The target was a C1q domain-containing protein from Mytilus.

Target sequence: MDSEYINKLAEVKEKTEESIANLQKSKVILDDLTNHRKRVAFHTRLTQHVTLGSSQTVIFDDVITNIGNAYDHLTGLFTAPYDGVYFFASSFLKPGDGPSLHLEMMKNGASISKGHAAAGNNASAIVSLKLGDVIKIRHFEGTSTALKVNHRGTLTTEGSNEYSSLPDD

Starting binder: MEKMTREEFEKQISELQKEFAKAKKDGDLDKAREVFYQMEDLAETFKAQNPDEEFDFSKLPANTI

Predicted structure:
């Protein structure tokens, strides 16, 4: 048996094993990047005082963060891009002489949290959402009066995919 | 006075959705938001007149009818 031939086979084997190891590392990185794409988060603000009629949605027009692109700054709607558990938080201030704030968080058509009206208020909810479920903040009022919301009002979320898992070894 | 039929509601909402899409394409964001509020007002009117109808108004810009 030619010893140069045996040495060449060993060299090819070593290169092959190295290539397999590199592919396995690349697979781990790709799996991590794929799971990262399922993250959803947004942080929004109002750029000015807004005036709302009865049942109108607060449209947060200043989008600071919109990971997953699930928040629409033209409608004020968050649409869940996948099944998951989501945390929502909102903060509002009443403008000086404006009427009391009456705002509620809606899921599809049901109120899931109501904001208090005094001077500033927070509302939060932890909700299980399915793909396509919609979250919004809307004016809730027993009388048809315009509501002014301070330009420092905010809406934020962070969601996790129900199907997320640790990478396999 | 008269109840809006589901067919009339769907026709009117479809025209508003086209108007919304046009304003968005034209970059007229204030107009787009105004049209969205018109859709919300129409949906609330239909819901008040037709409490037995079940559908999700919160998806109006995404063709929820």

All structures and binding changes described here were predicted by computer, and none was observed in an experiment.

The first mutant made two swaps in the binder, E40H and D56T. Glu40 had hydrogen-bonded to the backbone and side chain of the target's Thr57 and formed a salt bridge with its Lys136, while Asp56, in a loop, only brushed the target's Asn108 and Gly109. Predicted binding was sharply reduced, and the starting design remained the running best. The mutant could not be placed reliably on the target. Losing the negative charge beside Lys136 was a plausible cause, though the swaps were not tested separately.

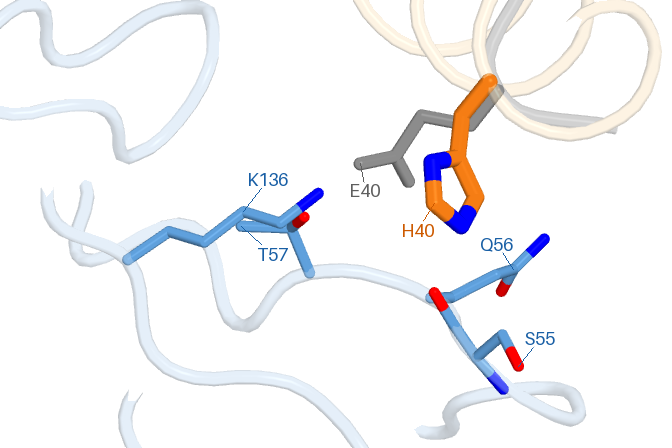
E40H overlaid on the earlier pose, with the old side chain in gray, the new one in orange, and target residues Ser55, Gln56, Thr57 and Lys136 in blue. The close-ups each come from a single predicted structure, whose polar contacts are dashed; the text follows the consensus of the predictions, so the two can differ.

Next came Y37N, in the binder's second helix. Tyr37 had rested against the target's Gln56 and Ile59 and hydrogen-bonded to the backbone of its Thr57. The mutant underperformed badly in silico and was dropped. No dependable binding arrangement emerged. Asparagine can form hydrogen bonds, but it was probably too short and polar to replace an aromatic ring against Ile59.

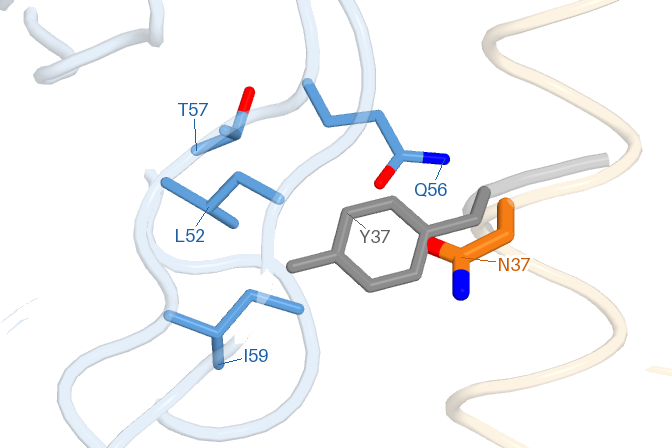
Y37N overlaid on the earlier pose, near target residues Leu52, Gln56, Thr57 and Ile59.

D41S and D56N each replaced a binder aspartate with a neutral residue. Asp41, in the second helix, had grazed the target's Gln56, and Asp56 had lightly touched its Asn108 and Gly109. The modelled interaction got stronger, and this mutant became the running best. Neither new residue held a steady contact with the target, so the contacts did not explain the gain.

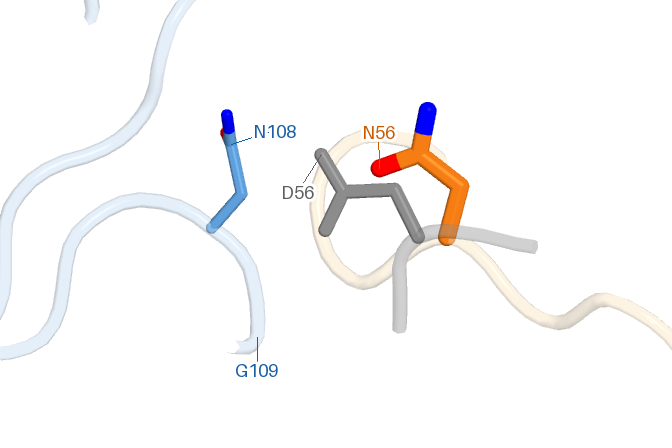
D56N beside target residues Asn108 and Gly109.

Y37W enlarged the binder ring that lay against the target's Gln56 and Ile59 and bonded to its Thr57 backbone. Predicted binding was essentially unchanged, so tyrosine stayed. Trp37 preserved those contacts and also reached the target's Leu52. The site seemed to accept either aromatic hydrogen-bond donor, with no evident reward for the extra surface.

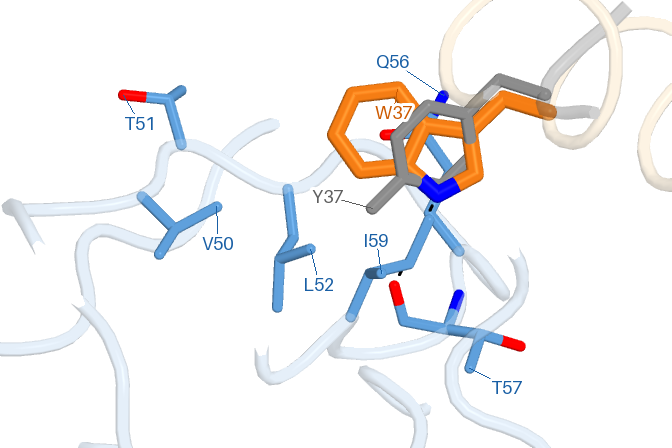
Y37W among target residues including Leu52, Gln56, Thr57 and Ile59.

L29M and R33K both changed the second helix. The binder's Leu29 had leaned on the target's Leu74, while Arg33 had lain along the target's Ile59 and Leu74 and hydrogen-bonded to the backbone and side chain of its His73. The pair was expected to reduce affinity and was not kept. Met29 still met Leu74, but Lys33 retained only Ile59. That pointed toward the arginine swap: lysine keeps the charge but lacks the flat guanidinium group, which can pack and donate hydrogen bonds at once.

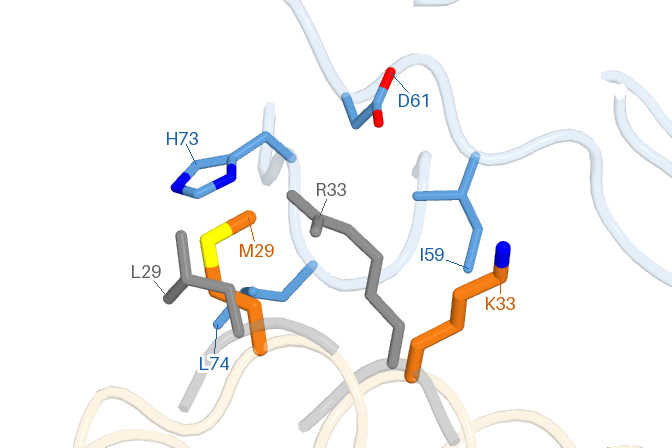
R33K and L29M with target residues Ile59, Asp61, His73 and Leu74.

Another mutant combined F20I with E40K. Phe20, in the binder's first helix, had covered the target's Leu74 and Thr75, and Glu40 had engaged its Thr57 and Lys136. The modelled interaction got much weaker, and both swaps were discarded. With no trustworthy structure of the complex, the cause was uncertain. Lys40 may have repelled the target's Lys136, and losing the ring at position 20 may have added to the cost.

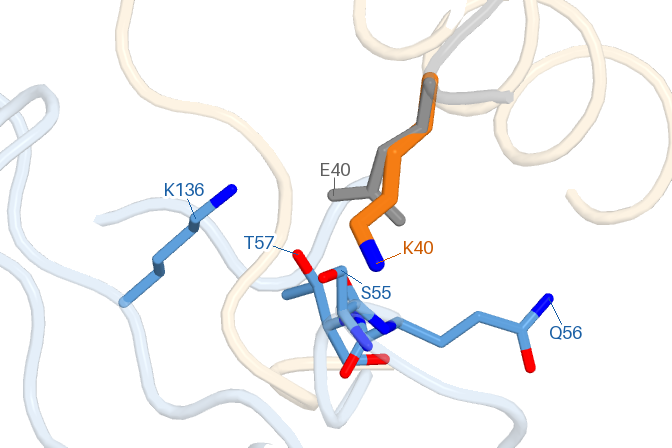
E40K superimposed on the earlier pose, with target residues Ser55, Gln56, Thr57 and Lys136.

E40K was then paired with Y37I. The binder's Tyr37 and Glu40, about a helical turn apart, had both bonded to the target's Thr57, with the ring also meeting its Gln56 and Ile59 and the acid its Lys136. These swaps were expected to hurt greatly, and the running best stood. The mutant's position on the target was unresolved. Isoleucine has no side-chain hydrogen-bonding group and lysine reverses the charge, so either could have disrupted this patch.

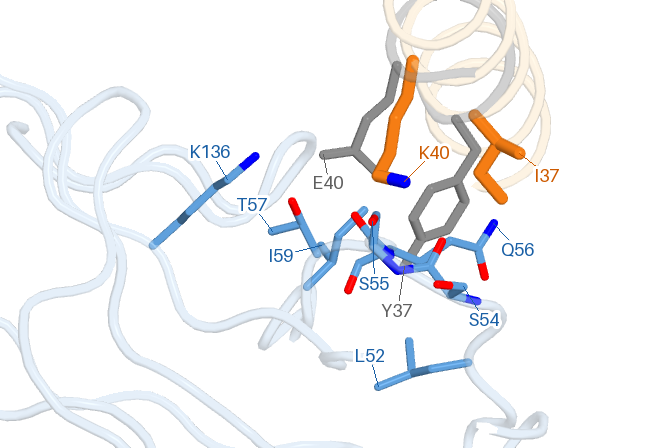
E40K and Y37I superimposed on the earlier pose, near target residues including Gln56, Thr57, Ile59 and Lys136.

F36W and F57Y altered two binder phenylalanines. In the running best, Phe36 in the second helix sat against the target's Thr75 and Leu77, while Phe57 in the third had no lasting target contact. Predicted binding was reduced, and neither swap was carried forward. Yet Trp36 kept its neighbors and added a hydrogen bond to the Thr75 backbone, and Tyr57 reached the target's Lys136. The contacts left the decline unexplained, a reminder that a busier interface need not be a better one.

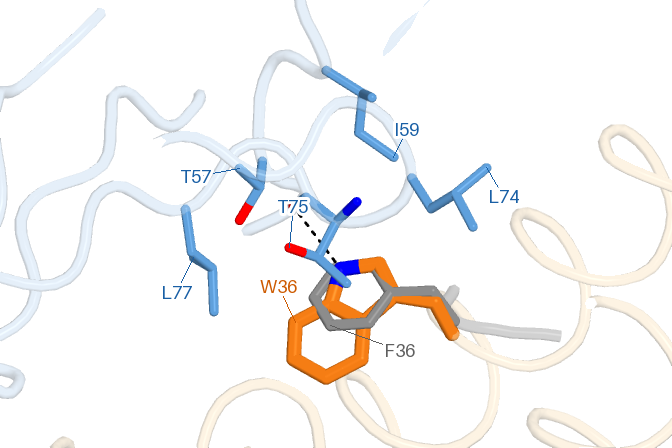
F36W with target residues Thr57, Ile59, Leu74, Thr75 and Leu77.

Y37R put arginine where the binder's tyrosine had met the target's Gln56, Thr57 and Ile59. This swap was expected to reduce affinity severely and was set aside. The prediction gave no clear docking arrangement. Arginine is long and donates hydrogen bonds, so those traits alone seemed insufficient; the aromatic surface shared by tyrosine and tryptophan probably mattered.

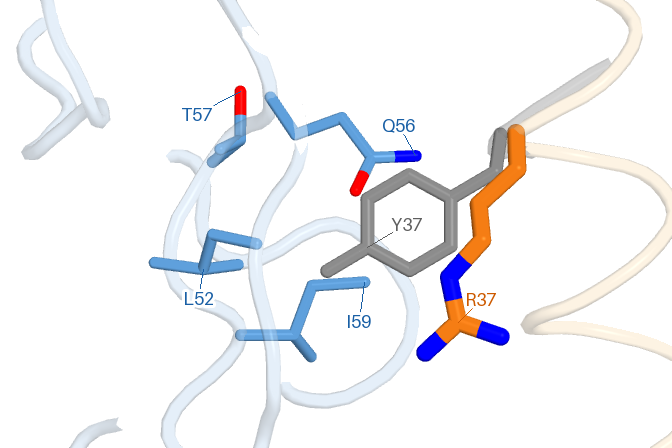
Y37R laid over the earlier pose, beside target residues Leu52, Gln56, Thr57 and Ile59.

F36V and E44S shortened two side chains on the binder's second helix. Phe36 had contacted the target's Thr75 and Leu77, and Glu44 its Ser55. The mutant underperformed the running best by a wide margin in silico and was dropped. Its contacts could not be read with confidence. Valine may have been too small to fill the phenylalanine's place, although a contribution from E44S could not be excluded.

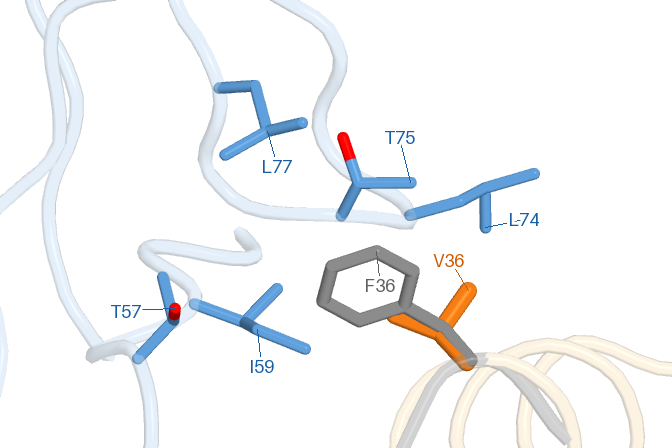
F36V laid over the earlier pose, with target residues including Ile59, Thr75 and Leu77.

R33N arrived together with A62D. The binder's Arg33 had spanned the target's Ile59, His73 and Leu74, whereas Ala62, in the third helix, had no regular partner on the target. Predicted binding was greatly reduced, and neither swap was kept. No reliable complex emerged. As with the lysine mutant, losing arginine's reach and hydrogen bonds was a reasonable suspect, but the new charge at position 62 could also have mattered.

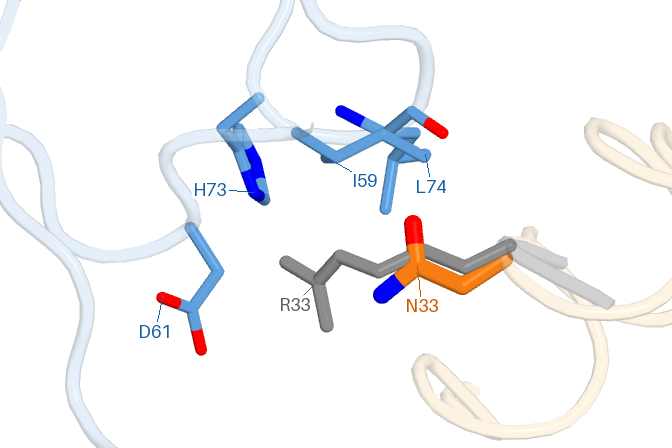
R33N overlaid on the earlier pose, near target residues Ile59, Asp61, His73 and Leu74.

L29D and S58D placed aspartates in the binder's second and third helices. Leu29 had touched the target's Leu74, and Ser58 its Val134. The pair was expected to enhance affinity and joined the running best. Asp29 stayed against Leu74 and added a hydrogen bond to the target's His73, while Asp58 kept Val134 and both lay against the target's Lys136 and formed a salt bridge with it. Elsewhere, the binder's Asn56 gained a hydrogen bond to the target's Asn108 backbone, and Phe36 lost touch with the target's Leu77. Each aspartate had found a complementary polar partner, so either or both could have supplied the gain.

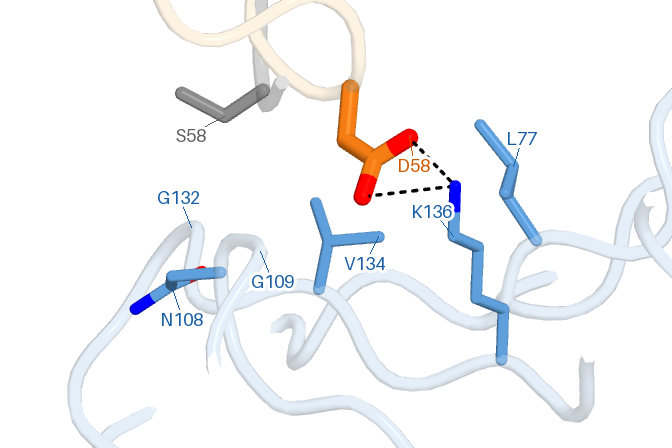
S58D among target residues including Asn108, Gly109, Val134 and Lys136.

P61M changed a proline in the binder's third helix. It had met the target's Thr75 and Leu77 in the starting design but had no steady contact in the running best. The mutant outperformed that design in silico and replaced it. Met61 only skimmed Thr75 and Leu77, but the binder's Lys59 gained a hydrogen bond to the target's Gly132 backbone, and Ala62 settled against the target's Thr79. Proline restricts the backbone, so replacing it may have let this helix sit more favorably.

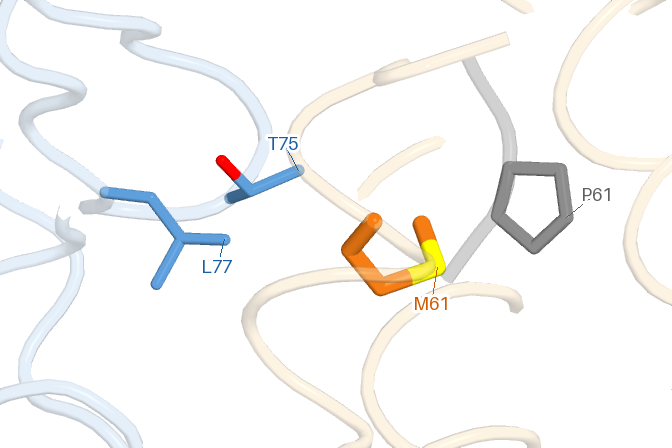
P61M with the old binder laid onto the new pose, beside target residues Thr75 and Leu77.

D30E and N56D followed. The binder's Asp30, in the second helix, had no consistent target contact, and Asn56 bonded to the target's Asn108 backbone. Predicted binding was about the same, and the running best was retained. Glu30 found no steady partner, Asp56 merely brushed Asn108, and the binder's Lys59 lost both its bond to the target's Gly132 and a salt bridge with its Asp133. Those polar links therefore seemed to contribute little.

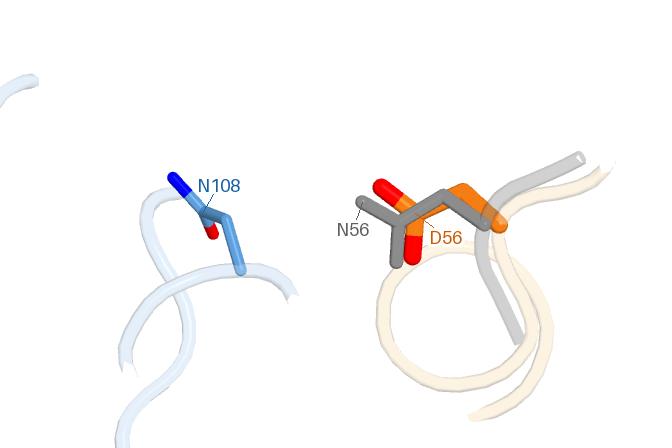
N56D next to target residue Asn108.

E40D removed one methylene from the binder glutamate that lay against the target's Gln56, hydrogen-bonded to its Thr57 and paired with its Lys136. The modelled interaction got weaker, so glutamate stayed. Asp40 kept the hydrogen bonds and salt bridge but no longer met Gln56. The binder's Glu44 gained a salt bridge with the target's Arg138, while Lys59 lost its bond to the target's Gly132. Length apparently mattered as well as charge, perhaps because the binder had to shift for the shorter acid to reach.

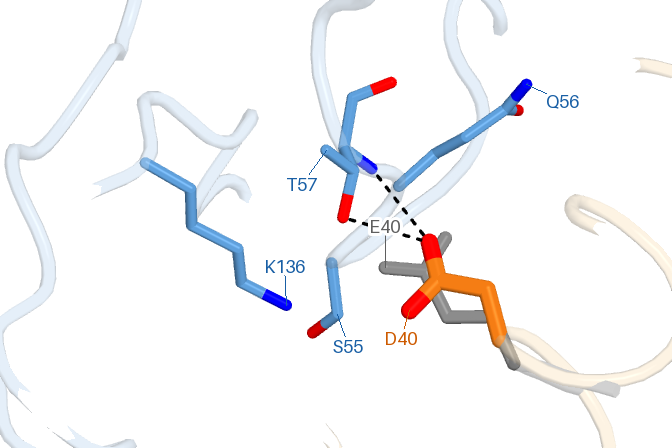
E40D with target residues Ser55, Gln56, Thr57 and Lys136.

Y37K was combined with D58A. The binder's Tyr37 still engaged the target's Gln56, Thr57 and Ile59, while Asp58 touched its Val134, paired with its Lys136 and bonded to its Gly109 backbone. The swaps were expected to hurt heavily and were discarded. Lys37 made only glancing contact with Ile59, and Ala58 sat against the target's Asn108 and Val134 without the polar links. The binder's Phe36 also traded Ile59 for Leu77 on the target, and its Glu40 and Asn56 lost their respective contacts with Gln56 and Asn108. The result fit the other nonaromatic swaps at position 37, though the missing salt bridge may have shared the blame.

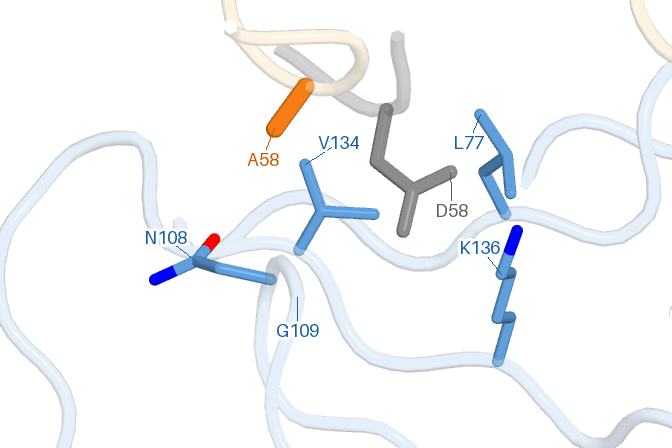
D58A near target residues Leu77, Asn108, Gly109, Val134 and Lys136.

Q17R and F20Y modified the binder's first helix. Gln17 had no stable target contact, and Phe20 rested on the target's Leu74 and Thr75. The mutant performed about as well as the running best in silico and was not adopted. Arg17 also lacked a steady partner, while Tyr20 lightly touched the target's Asp72, Leu74 and Thr75. The added hydroxyl seemed tolerated without offering anything useful.

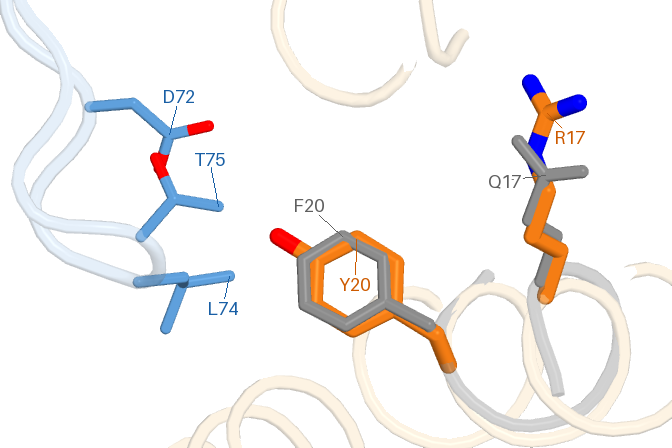
F20Y and Q17R with target residues Asp72, Leu74 and Thr75.

The overall best design carried L29D, D41S, D56N, S58D and P61M, and its predicted binding was greatly improved over the start.

Final binder: MEKMTREEFEKQISELQKEFAKAKKDGDDDKAREVFYQMESLAETFKAQNPDEEFNFDKLMANTI

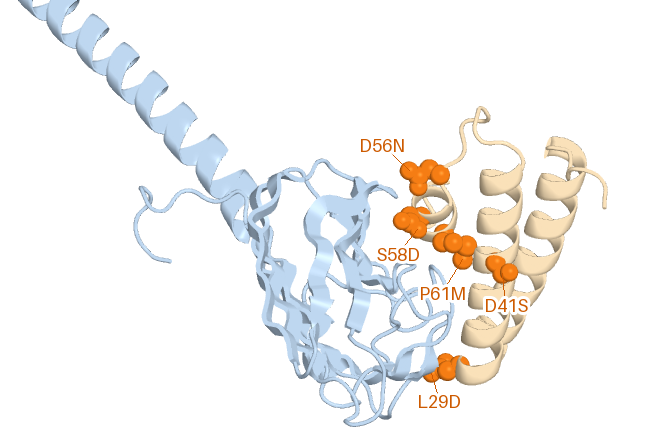
The whole final complex, with the target in pale blue, the binder in pale orange and the side chains that differ from the start as orange spheres.

For this target, the predictions favored an interface built around the binder's second helix. Position 37 called for an aromatic hydrogen-bond donor, tyrosine or tryptophan, to cover the target's Gln56 and Ile59 and reach its Thr57 backbone. Position 40 did best with glutamate facing the target's Thr57 and Lys136. Arginine at 33, beside the target's His73, and phenylalanine at 36, against its Thr75, also appeared preferred, although that evidence came from paired swaps.

Around this core, the predictions favored aspartates at binder positions 29 and 58, tested together, facing the target's His73 and Lys136, along with methionine over proline at 61. Serine at 41 and asparagine at 56 helped as a pair for unclear reasons, and either phenylalanine or tyrosine served at 20, beside the target's Leu74. The modelled results argued against nonaromatic residues at 37 and against shortening the acid at 40. With less certainty about the individual swaps, they also disfavored removing or reversing that negative charge, replacing Arg33, and making Phe36 smaller or larger.